Mutations in a minibinder against a bacterial GTP cyclohydrolase 1 type 2 homolog

Target sequence: MPSIHELTTYLETIAPSHYQEDYDNSGLLVGDPQTEITGVMISLDATEAVIDEAVAKGCNLVVAHHPIIFRGLKRLTGRNYVERVVIKAIREGVALYAIHTNLDNVYRNGVNGKIAEKLGLEGTRILAQKPLIKSGLLAPDPEVGSGMIGNLTAPMTETDFLQKLKDNMLVDCIKHTPLRGRMVQSIAVCGGSGGFLLPRAIAAGADFFITADYKYHEFFDADGQIVIADIGHYESEQFTINLLYEIISKKYSNFARYCTSVNTNPVHYF

Starting binder, a 75-residue miniprotein: HDDDAFDDDDAEATPEERREALQLFRAFLRIARRNPNPTPAEKRFHFEILRALARTIFGNGANFSDDELEALIRQ

Structure prediction before any mutation:
Amino acid sequence: MPSIHELTTYLETIAPSHYQEDYDNSGLLVGDPQTEITGVMISLDATEAVIDEAVAKGCNLVVAHHPIIFRGLKRLTGRNYVERVVIKAIREGVALYAIHTNLDNVYRNGVNGKIAEKLGLEGTRILAQKPLIKSGLLAPDPEVGSGMIGNLTAPMTETDFLQKLKDNMLVDCIKHTPLRGRMVQSIAVCGGSGGFLLPRAIAAGADFFITADYKYHEFFDADGQIVIADIGHYESEQFTINLLYEIISKKYSNFARYCTSVNTNPVHYF
Amino acid sequence: HDDDAFDDDDAEATPEERREALQLFRAFLRIARRNPNPTPAEKRFHFEILRALARTIFGNGANFSDDELEALIRQ
Repeated sequence: MPSIHELTTYLETIAPSHYQEDYDNSGLLVGDPQTEITGVMISLDATEAVIDEAVAKGCNLVVAHHPIIFRGLKRLTGRNYVERVVIKAIREGVALYAIHTNLDNVYRNGVNGKIAEKLGLEGTRILAQKPLIKSGLLAPDPEVGSGMIGNLTAPMTETDFLQKLKDNMLVDCIKHTPLRGRMVQSIAVCGGSGGFLLPRAIAAGADFFITADYKYHEFFDADGQIVIADIGHYESEQFTINLLYEIISKKYSNFARYCTSVNTNPVHYF
Repeated sequence: HDDDAFDDDDAEATPEERREALQLFRAFLRIARRNPNPTPAEKRFHFEILRALARTIFGNGANFSDDELEALIRQ
């Protein structure tokens, strides 16, 4: 049975920790890295229900895409959900590991690659490549950066694409800017809050930019140049659970791995 | 956030909450001590959780510097 450290070291060969955004805190939030793994629960979010599920299935590690501590921690009284999750993890002996924007930022085996796979996109590339230093020179790196762009195998109408997006990403509601009356083939994606990439998606000639967490006034930036489609944060990233299951299963077959059965999406549609 | 004058999150811990926080502090300190080479993110989480527990135990005015928390972990 591998240690937590062995698993996290392997995951960091896939998504190196230095690829994470400066504001991010990917890594082992709670837990002893020397502990032998008894089982892994994989989730988008580390909620109380996910920890309870981990305990019930004999798991001592939760691997989550989103870190539970995001806005800081003043006290640990259990009066809010963040505090209750941290308290429960400590009390139950369940380690919490977050693999977040570093997994967003890899071309191979990353969040945006899984979205592109679900949409059947071909000829994909990183939308905003991060610089790489080679021999003292700064150059774009095709293997690391934000977002992804690719092509549908054949053009389709905007309404057919919206239906495909809804079906393939299991989305109840798509918020989108006005349709342009054009055939669709070039698709830019960014799981989660990717609105900062809109200028890159426009400059790349994308027909649709698919992301989440768009605010009302930010939609105006489409300005007839692209269709913005906000599919919801959970919905855009939910297949990261299966991605992580696949990554871990490629290396390890001798401990239990579970995709959570808990729907952690806090947003419901009426 | 300065308009949060009625925010219950600033209320002092009850005696029961303080007792529980002391148990958690001991448990988490053992966890932190078994990670002798934490990543920068892990180190920040160690300090953040220990500082939050200390405030719960000793009151909202309790302050521990990063150096003090590091010394505590190294014991």

All structures and binding effects described here are computed, not measured.

The first mutant changes binder L to W at position 24. Predicted affinity for the target: greatly worsened. In the starting design, L24 lies in the first helix and packs against I87, I90 and R91 of a target helix. With tryptophan, no reliable binding pose emerges. The bulky indole may not fit where leucine does, and the starting design remains the current lead.

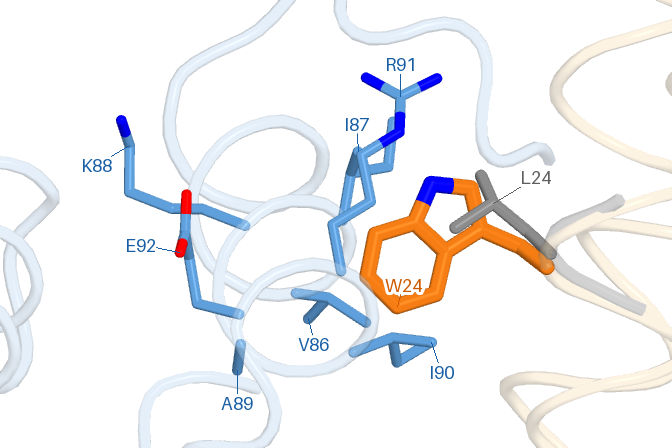
L to W at binder position 24, overlaid on the starting pose near I87, I90 and R91, with the old side chain gray, the new one orange and target residues blue. Only one of the repeated predictions is pictured each time, with dashes for its possible hydrogen bonds; the text goes by what most predictions agree on, which may be fewer bonds.

The next mutant changes I to M at position 31, also in the first helix. Computed verdict: a gain. Isoleucine packs only on target G31, whereas methionine also reaches target I90. Its longer, unbranched side chain probably helps span the gap between the loop and this hydrophobic residue. Binder R34 also adds a hydrogen bond to target Q34, although a few contacts lapse elsewhere. This mutant becomes the current lead.

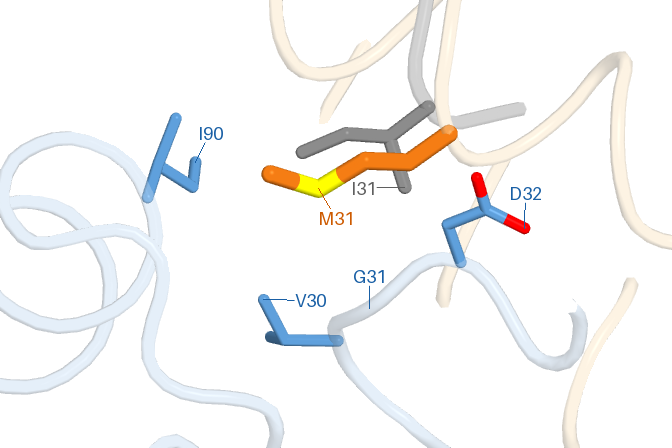
I to M at binder position 31, with target V30, G31, D32 and I90.

In the second helix, L becomes F at position 53. Effect on affinity: none expected. Leucine packs on target L76, and phenylalanine keeps that contact while extending to I90. The site appears to have room for a ring, but the extra packing brings no net advantage, perhaps because the salt bridge from binder D9 to target R79 is lost. The mutation is not kept.

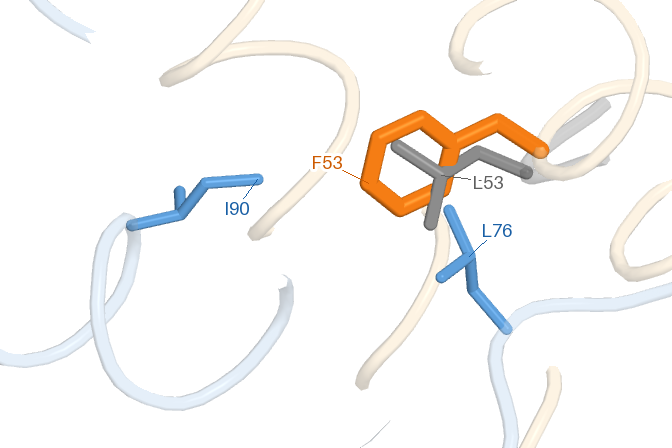
L to F at binder position 53, with target L76 and I90.

Its neighbor changes from A to G at position 52. Modelled affinity for the target: much worse. The alanine methyl group rests against target L73 and R75, and without it the binder has no dependable pose. Glycine both removes this close packing and tends to destabilize helices, either of which could account for the result. A52 stays.

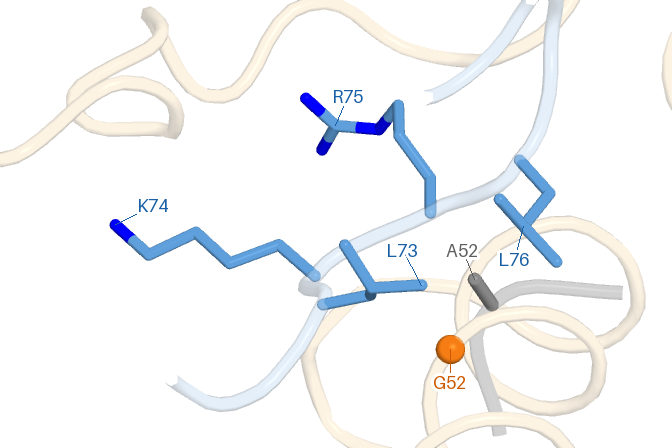
A to G at binder position 52, with target L73, K74, R75 and L76.

Further along the second helix, R becomes L at position 55. Predicted verdict: a large loss. Arginine hydrogen-bonds to the backbone of target L73 and K74, while leucine, with no side-chain donors, only grazes K74 and R75. The pose shifts, and binder M31 loses touch with target I90. This suggests that the arginine helps hold the binder in register by anchoring it to the loop backbone. R55 is retained.

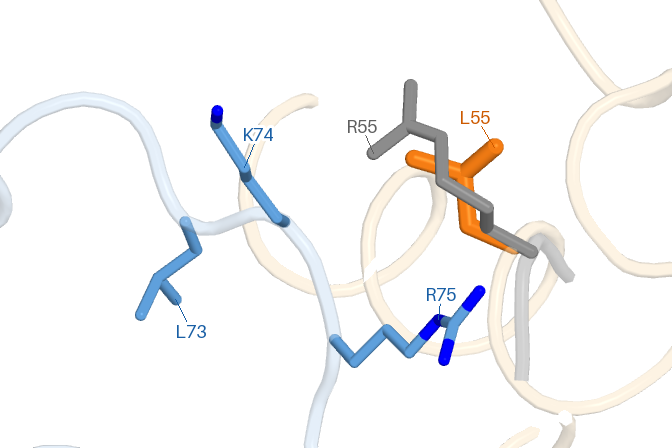
R to L at binder position 55, with target L73, K74 and R75.

A first-helix mutant changes E to K at position 17. Expected effect on affinity: detrimental. In the current lead, glutamate packs on target T77; lysine instead hydrogen-bonds to that residue's backbone. The new bond does not explain the decline, but a positive charge may be unwelcome beside a target loop that already carries R75 and R79. The current lead is unchanged.

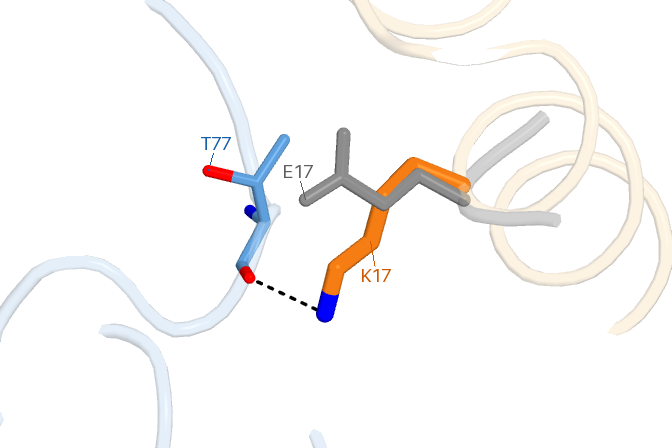
E to K at binder position 17, with target T77.

At the end of the first helix, R becomes N at position 34. Computed affinity for the target: improved. Arginine forms a salt bridge with target D32 and both packs on and hydrogen-bonds to target Q34. Asparagine hydrogen-bonds to D32 instead, still packs on it, and preserves the backbone bond to Q34. Binder H46 also gains a hydrogen bond to the backbone of target L28. A compact, neutral donor may let the binder settle against the target better than the long arginine does. This mutant, carrying M31 and N34, is now the current lead.

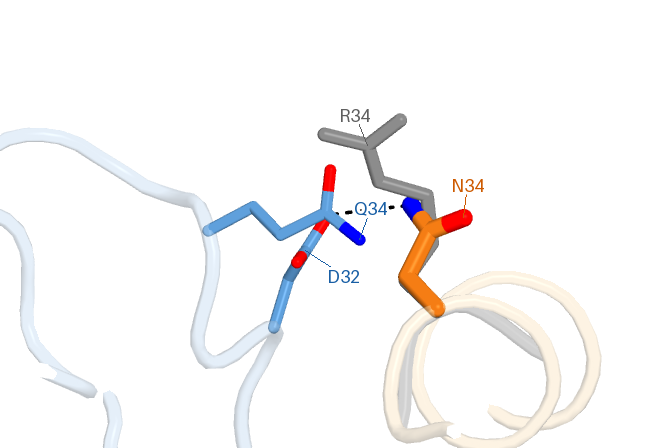
R to N at binder position 34, with target D32 and Q34.

A double mutant combines D to E at position 9 with F to Y at position 45. Modelled verdict: a large loss. In the N-terminal loop, either acid at position 9 makes a backbone hydrogen bond to target R75. In the second helix, F45 packs on target L29, I68 and F70, but tyrosine contacts N25 and L29, and the bond from binder H46 to target L28 disappears. A hydroxyl group may be hard to accommodate in this hydrophobic site, though the two mutations are not tested separately. Neither is kept.

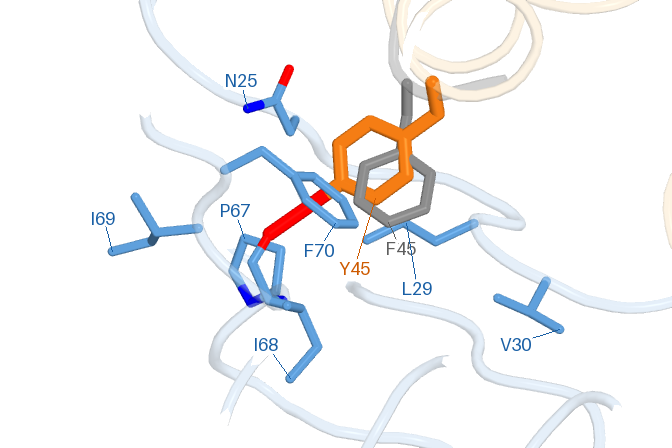
F to Y at binder position 45, with target residues including N25, L29, I68 and F70.

Another pair changes M to N at position 31 and N to W at position 35. Predicted effect on affinity: strongly detrimental. N31 still lies against target G31 and D32 but gives up the contact with I90. W35, in the loop after the first helix, retains packing on target P33, adds L28 and hydrogen-bonds to the backbone of G31. Meanwhile, binder H46 loses its bond to L28. Lost hydrophobic reach and crowding by tryptophan are both plausible causes, and the pair is discarded.

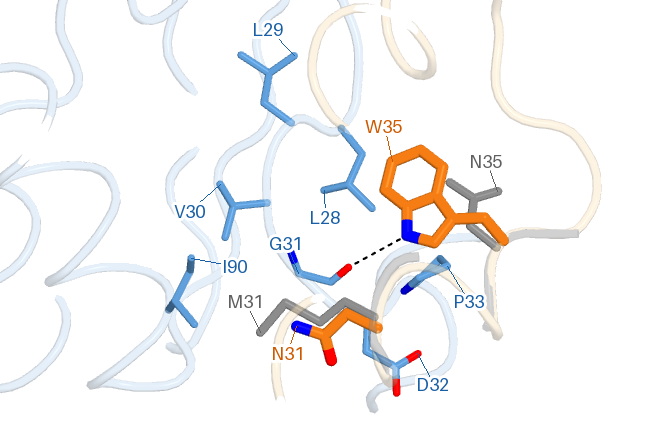
M to N at binder position 31 and N to W at position 35, with target L28, G31, D32, P33 and I90.

The next mutant pairs N to D at position 34 with A to K at position 41. Expected affinity for the target: greatly worsened. In the current lead, N34 hydrogen-bonds to target D32, and A41 in the second helix packs on target N25. The mutant cannot be placed on the target with confidence. Aspartate would set one negative charge beside another, and lysine could crowd the space that alanine fills, so either might be responsible. Both are dropped.

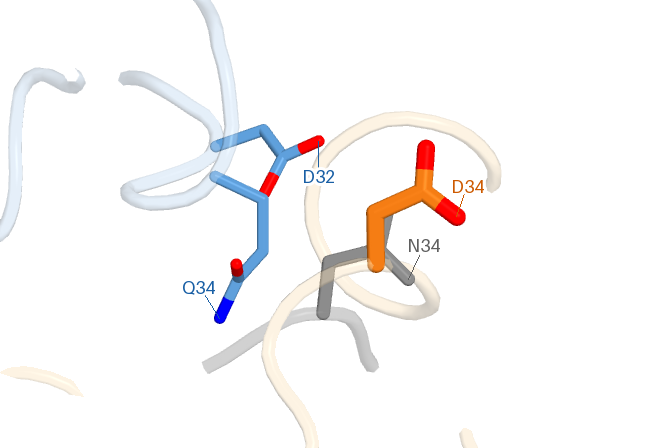
N to D at binder position 34, with target D32 and Q34.

A further mutant changes A to M at position 27 and N to E at position 60. Computed verdict: a loss. In the first helix, methionine packs on target I90, which alanine only brushes. In the loop after the second helix, N60 hydrogen-bonds to target R75, whereas glutamate makes no lasting contact despite its complementary charge. The lost bond may outweigh the added packing, but the individual effects are unresolved. The current lead stands.

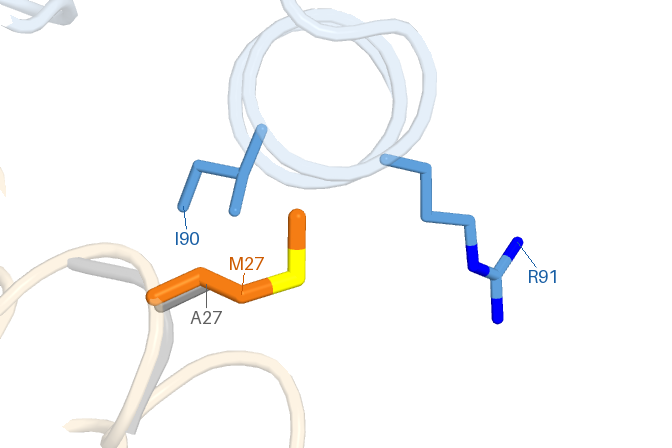
A to M at binder position 27, with target I90 and R91.

Position 31 is revisited with a change from M to L. Modelled effect on affinity: detrimental. Leucine keeps the packing on target G31 and D32 but falls short of I90. Hydrogen bonds from binder N34 to target Q34 and from binder H46 to target L28 also disappear. Isoleucine, asparagine and leucine all miss I90 from this position, which suggests that length and flexibility matter in addition to hydrophobicity. M31 stays.

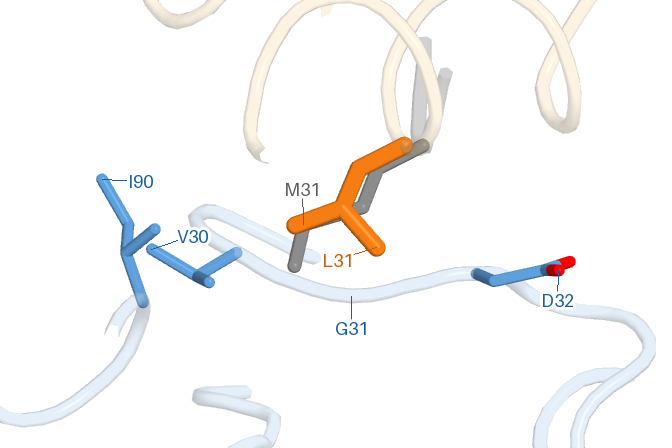
M to L at binder position 31, with target V30, G31, D32 and I90.

Two second-helix mutations come together, L to F at position 53 and T to V at position 56. Predicted affinity for the target: improved. F53 again adds target I90 to the contact with L76. T56 packs on target R75 and hydrogen-bonds to the backbone of L76, while the similarly sized but nonpolar valine packs on T77 instead. Binder L24 also regains its packing on target R91. Since F53 alone was neutral in an earlier lead, the gain may come from valine or from the two forming a more continuous hydrophobic surface, but V56 is never tested alone. Both pass into the new current lead.

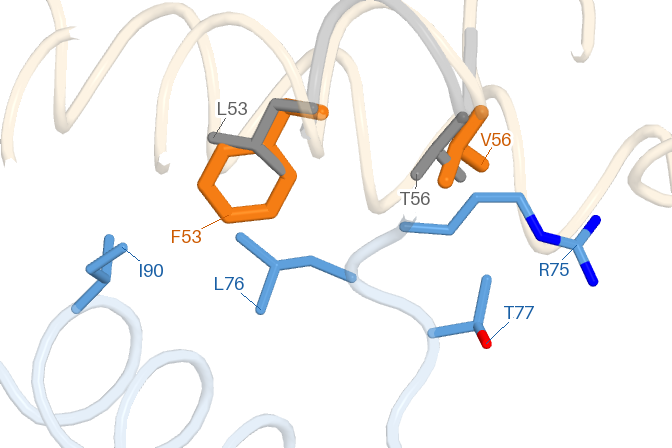
L to F at binder position 53 and T to V at position 56, with target R75, L76, T77 and I90.

The following mutant changes L to S at position 24 and H to I at position 46. Computed verdict: a large loss. L24 covers target I87, I90 and R91, and H46 in the second helix hydrogen-bonds to the backbone of target L28. No credible pose remains after the changes. Serine is probably too small and polar to replace the packing, and isoleucine cannot form a side-chain hydrogen bond. Their shares of the loss are unknown, and neither is adopted.

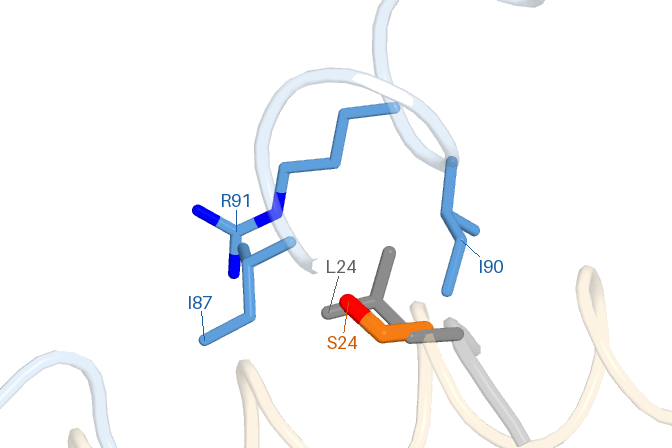
L to S at binder position 24, with target I87, I90 and R91.

The change from A to G at position 52 is repeated in the current lead. Expected effect on affinity: strongly detrimental. Here alanine packs on target L73, R75 and L76. Glycine does yield a pose this time, with a backbone-to-backbone hydrogen bond to L76, but the alanine's packing is gone and binder R55 no longer packs on R75. The similar result in two backgrounds supports a role for the methyl group in packing, helix stability or both. Alanine is kept.

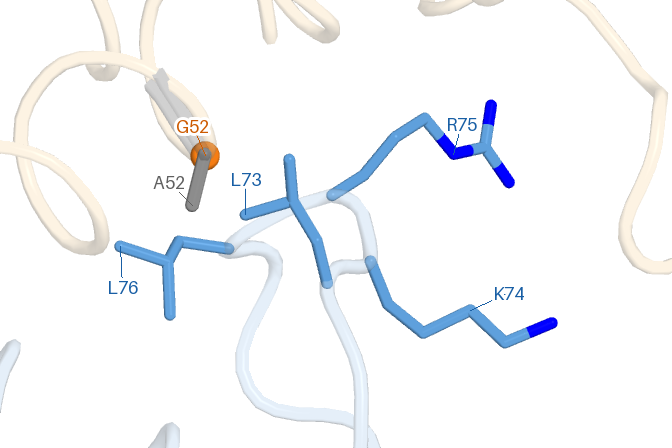
A to G at binder position 52, with target L73, K74, R75 and L76.

In the N-terminal loop, D becomes H at position 7. Modelled affinity for the target: essentially maintained. Neither residue makes a persistent contact with the target, which probably explains the tolerance, although nearby binder D9 loses its backbone hydrogen bond to target R75. The mutation is not carried forward.

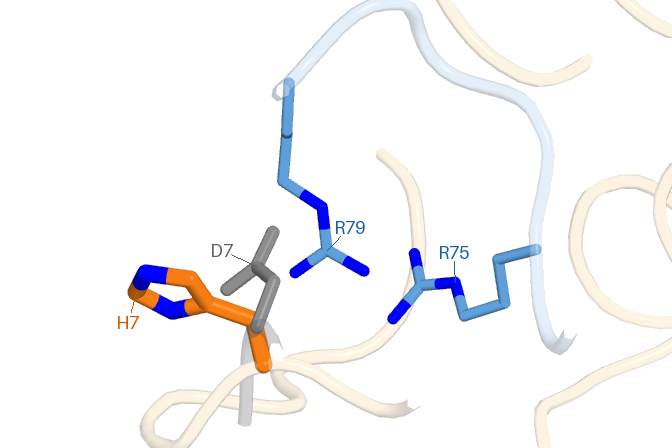
D to H at binder position 7, with target R75 and R79.

In the first helix, E becomes D at position 20. Predicted verdict: neutral. Both acids form a salt bridge with target R91, whose long, flexible side chain can presumably adjust to the shorter partner. The current lead keeps E20.

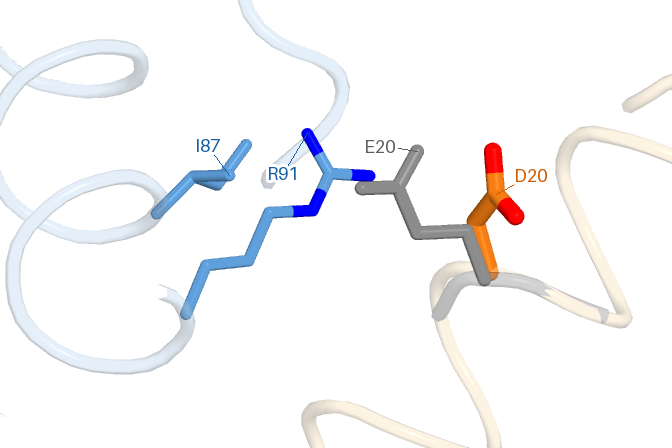
E to D at binder position 20, with target I87 and R91.

The best design overall carries I to M at position 31, R to N at position 34, L to F at position 53 and T to V at position 56. It has a confidently modelled interface and is predicted to bind far better than the starting design.

Final sequence: HDDDAFDDDDAEATPEERREALQLFRAFLRMARNNPNPTPAEKRFHFEILRAFARVIFGNGANFSDDELEALIRQ

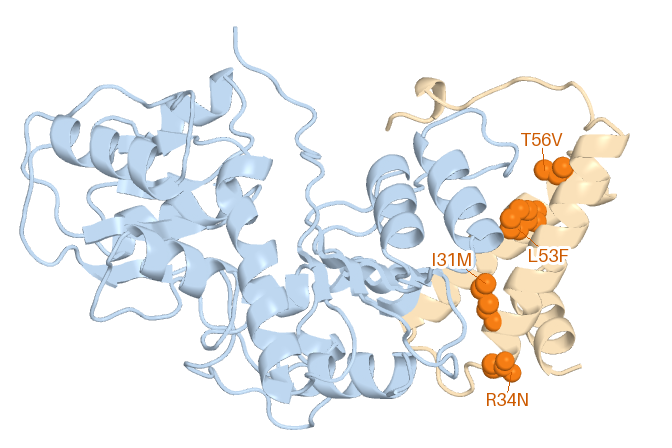
The final complex, with the target pale blue, the binder pale orange and the side chains that differ from the start as orange spheres.

The predictions favor a binder that covers the target's hydrophobic surface around L76, V86, I87 and I90 with closely fitting side chains. In the final design, binder L24, F28, M31 and F53 converge on I90, while I49 covers V86. Leucine is preferred to tryptophan at position 24, and methionine to branched residues at 31. Position 52 favors alanine over glycine, and position 53 accepts leucine or phenylalanine, with the latter favored when paired with valine at 56.

Around this patch, the predictions favor polar side chains matched to the target's backbone and charges: arginine at binder position 55 for the K74 backbone, asparagine at 34 for D32, and either acid at 20 for R91. F45 against target L29, H46 bonded to target L28 and N60 bonded to target R75 also appear worth preserving, though each is changed only alongside another mutation. The models disfavor lysine at 17, glycine at 52 and leucine at 55. With less certainty, because the evidence comes from double mutants, they also argue against polar residues at 24 and 31, a hydroxyl on the ring at 45, and an acid at 34 facing target D32.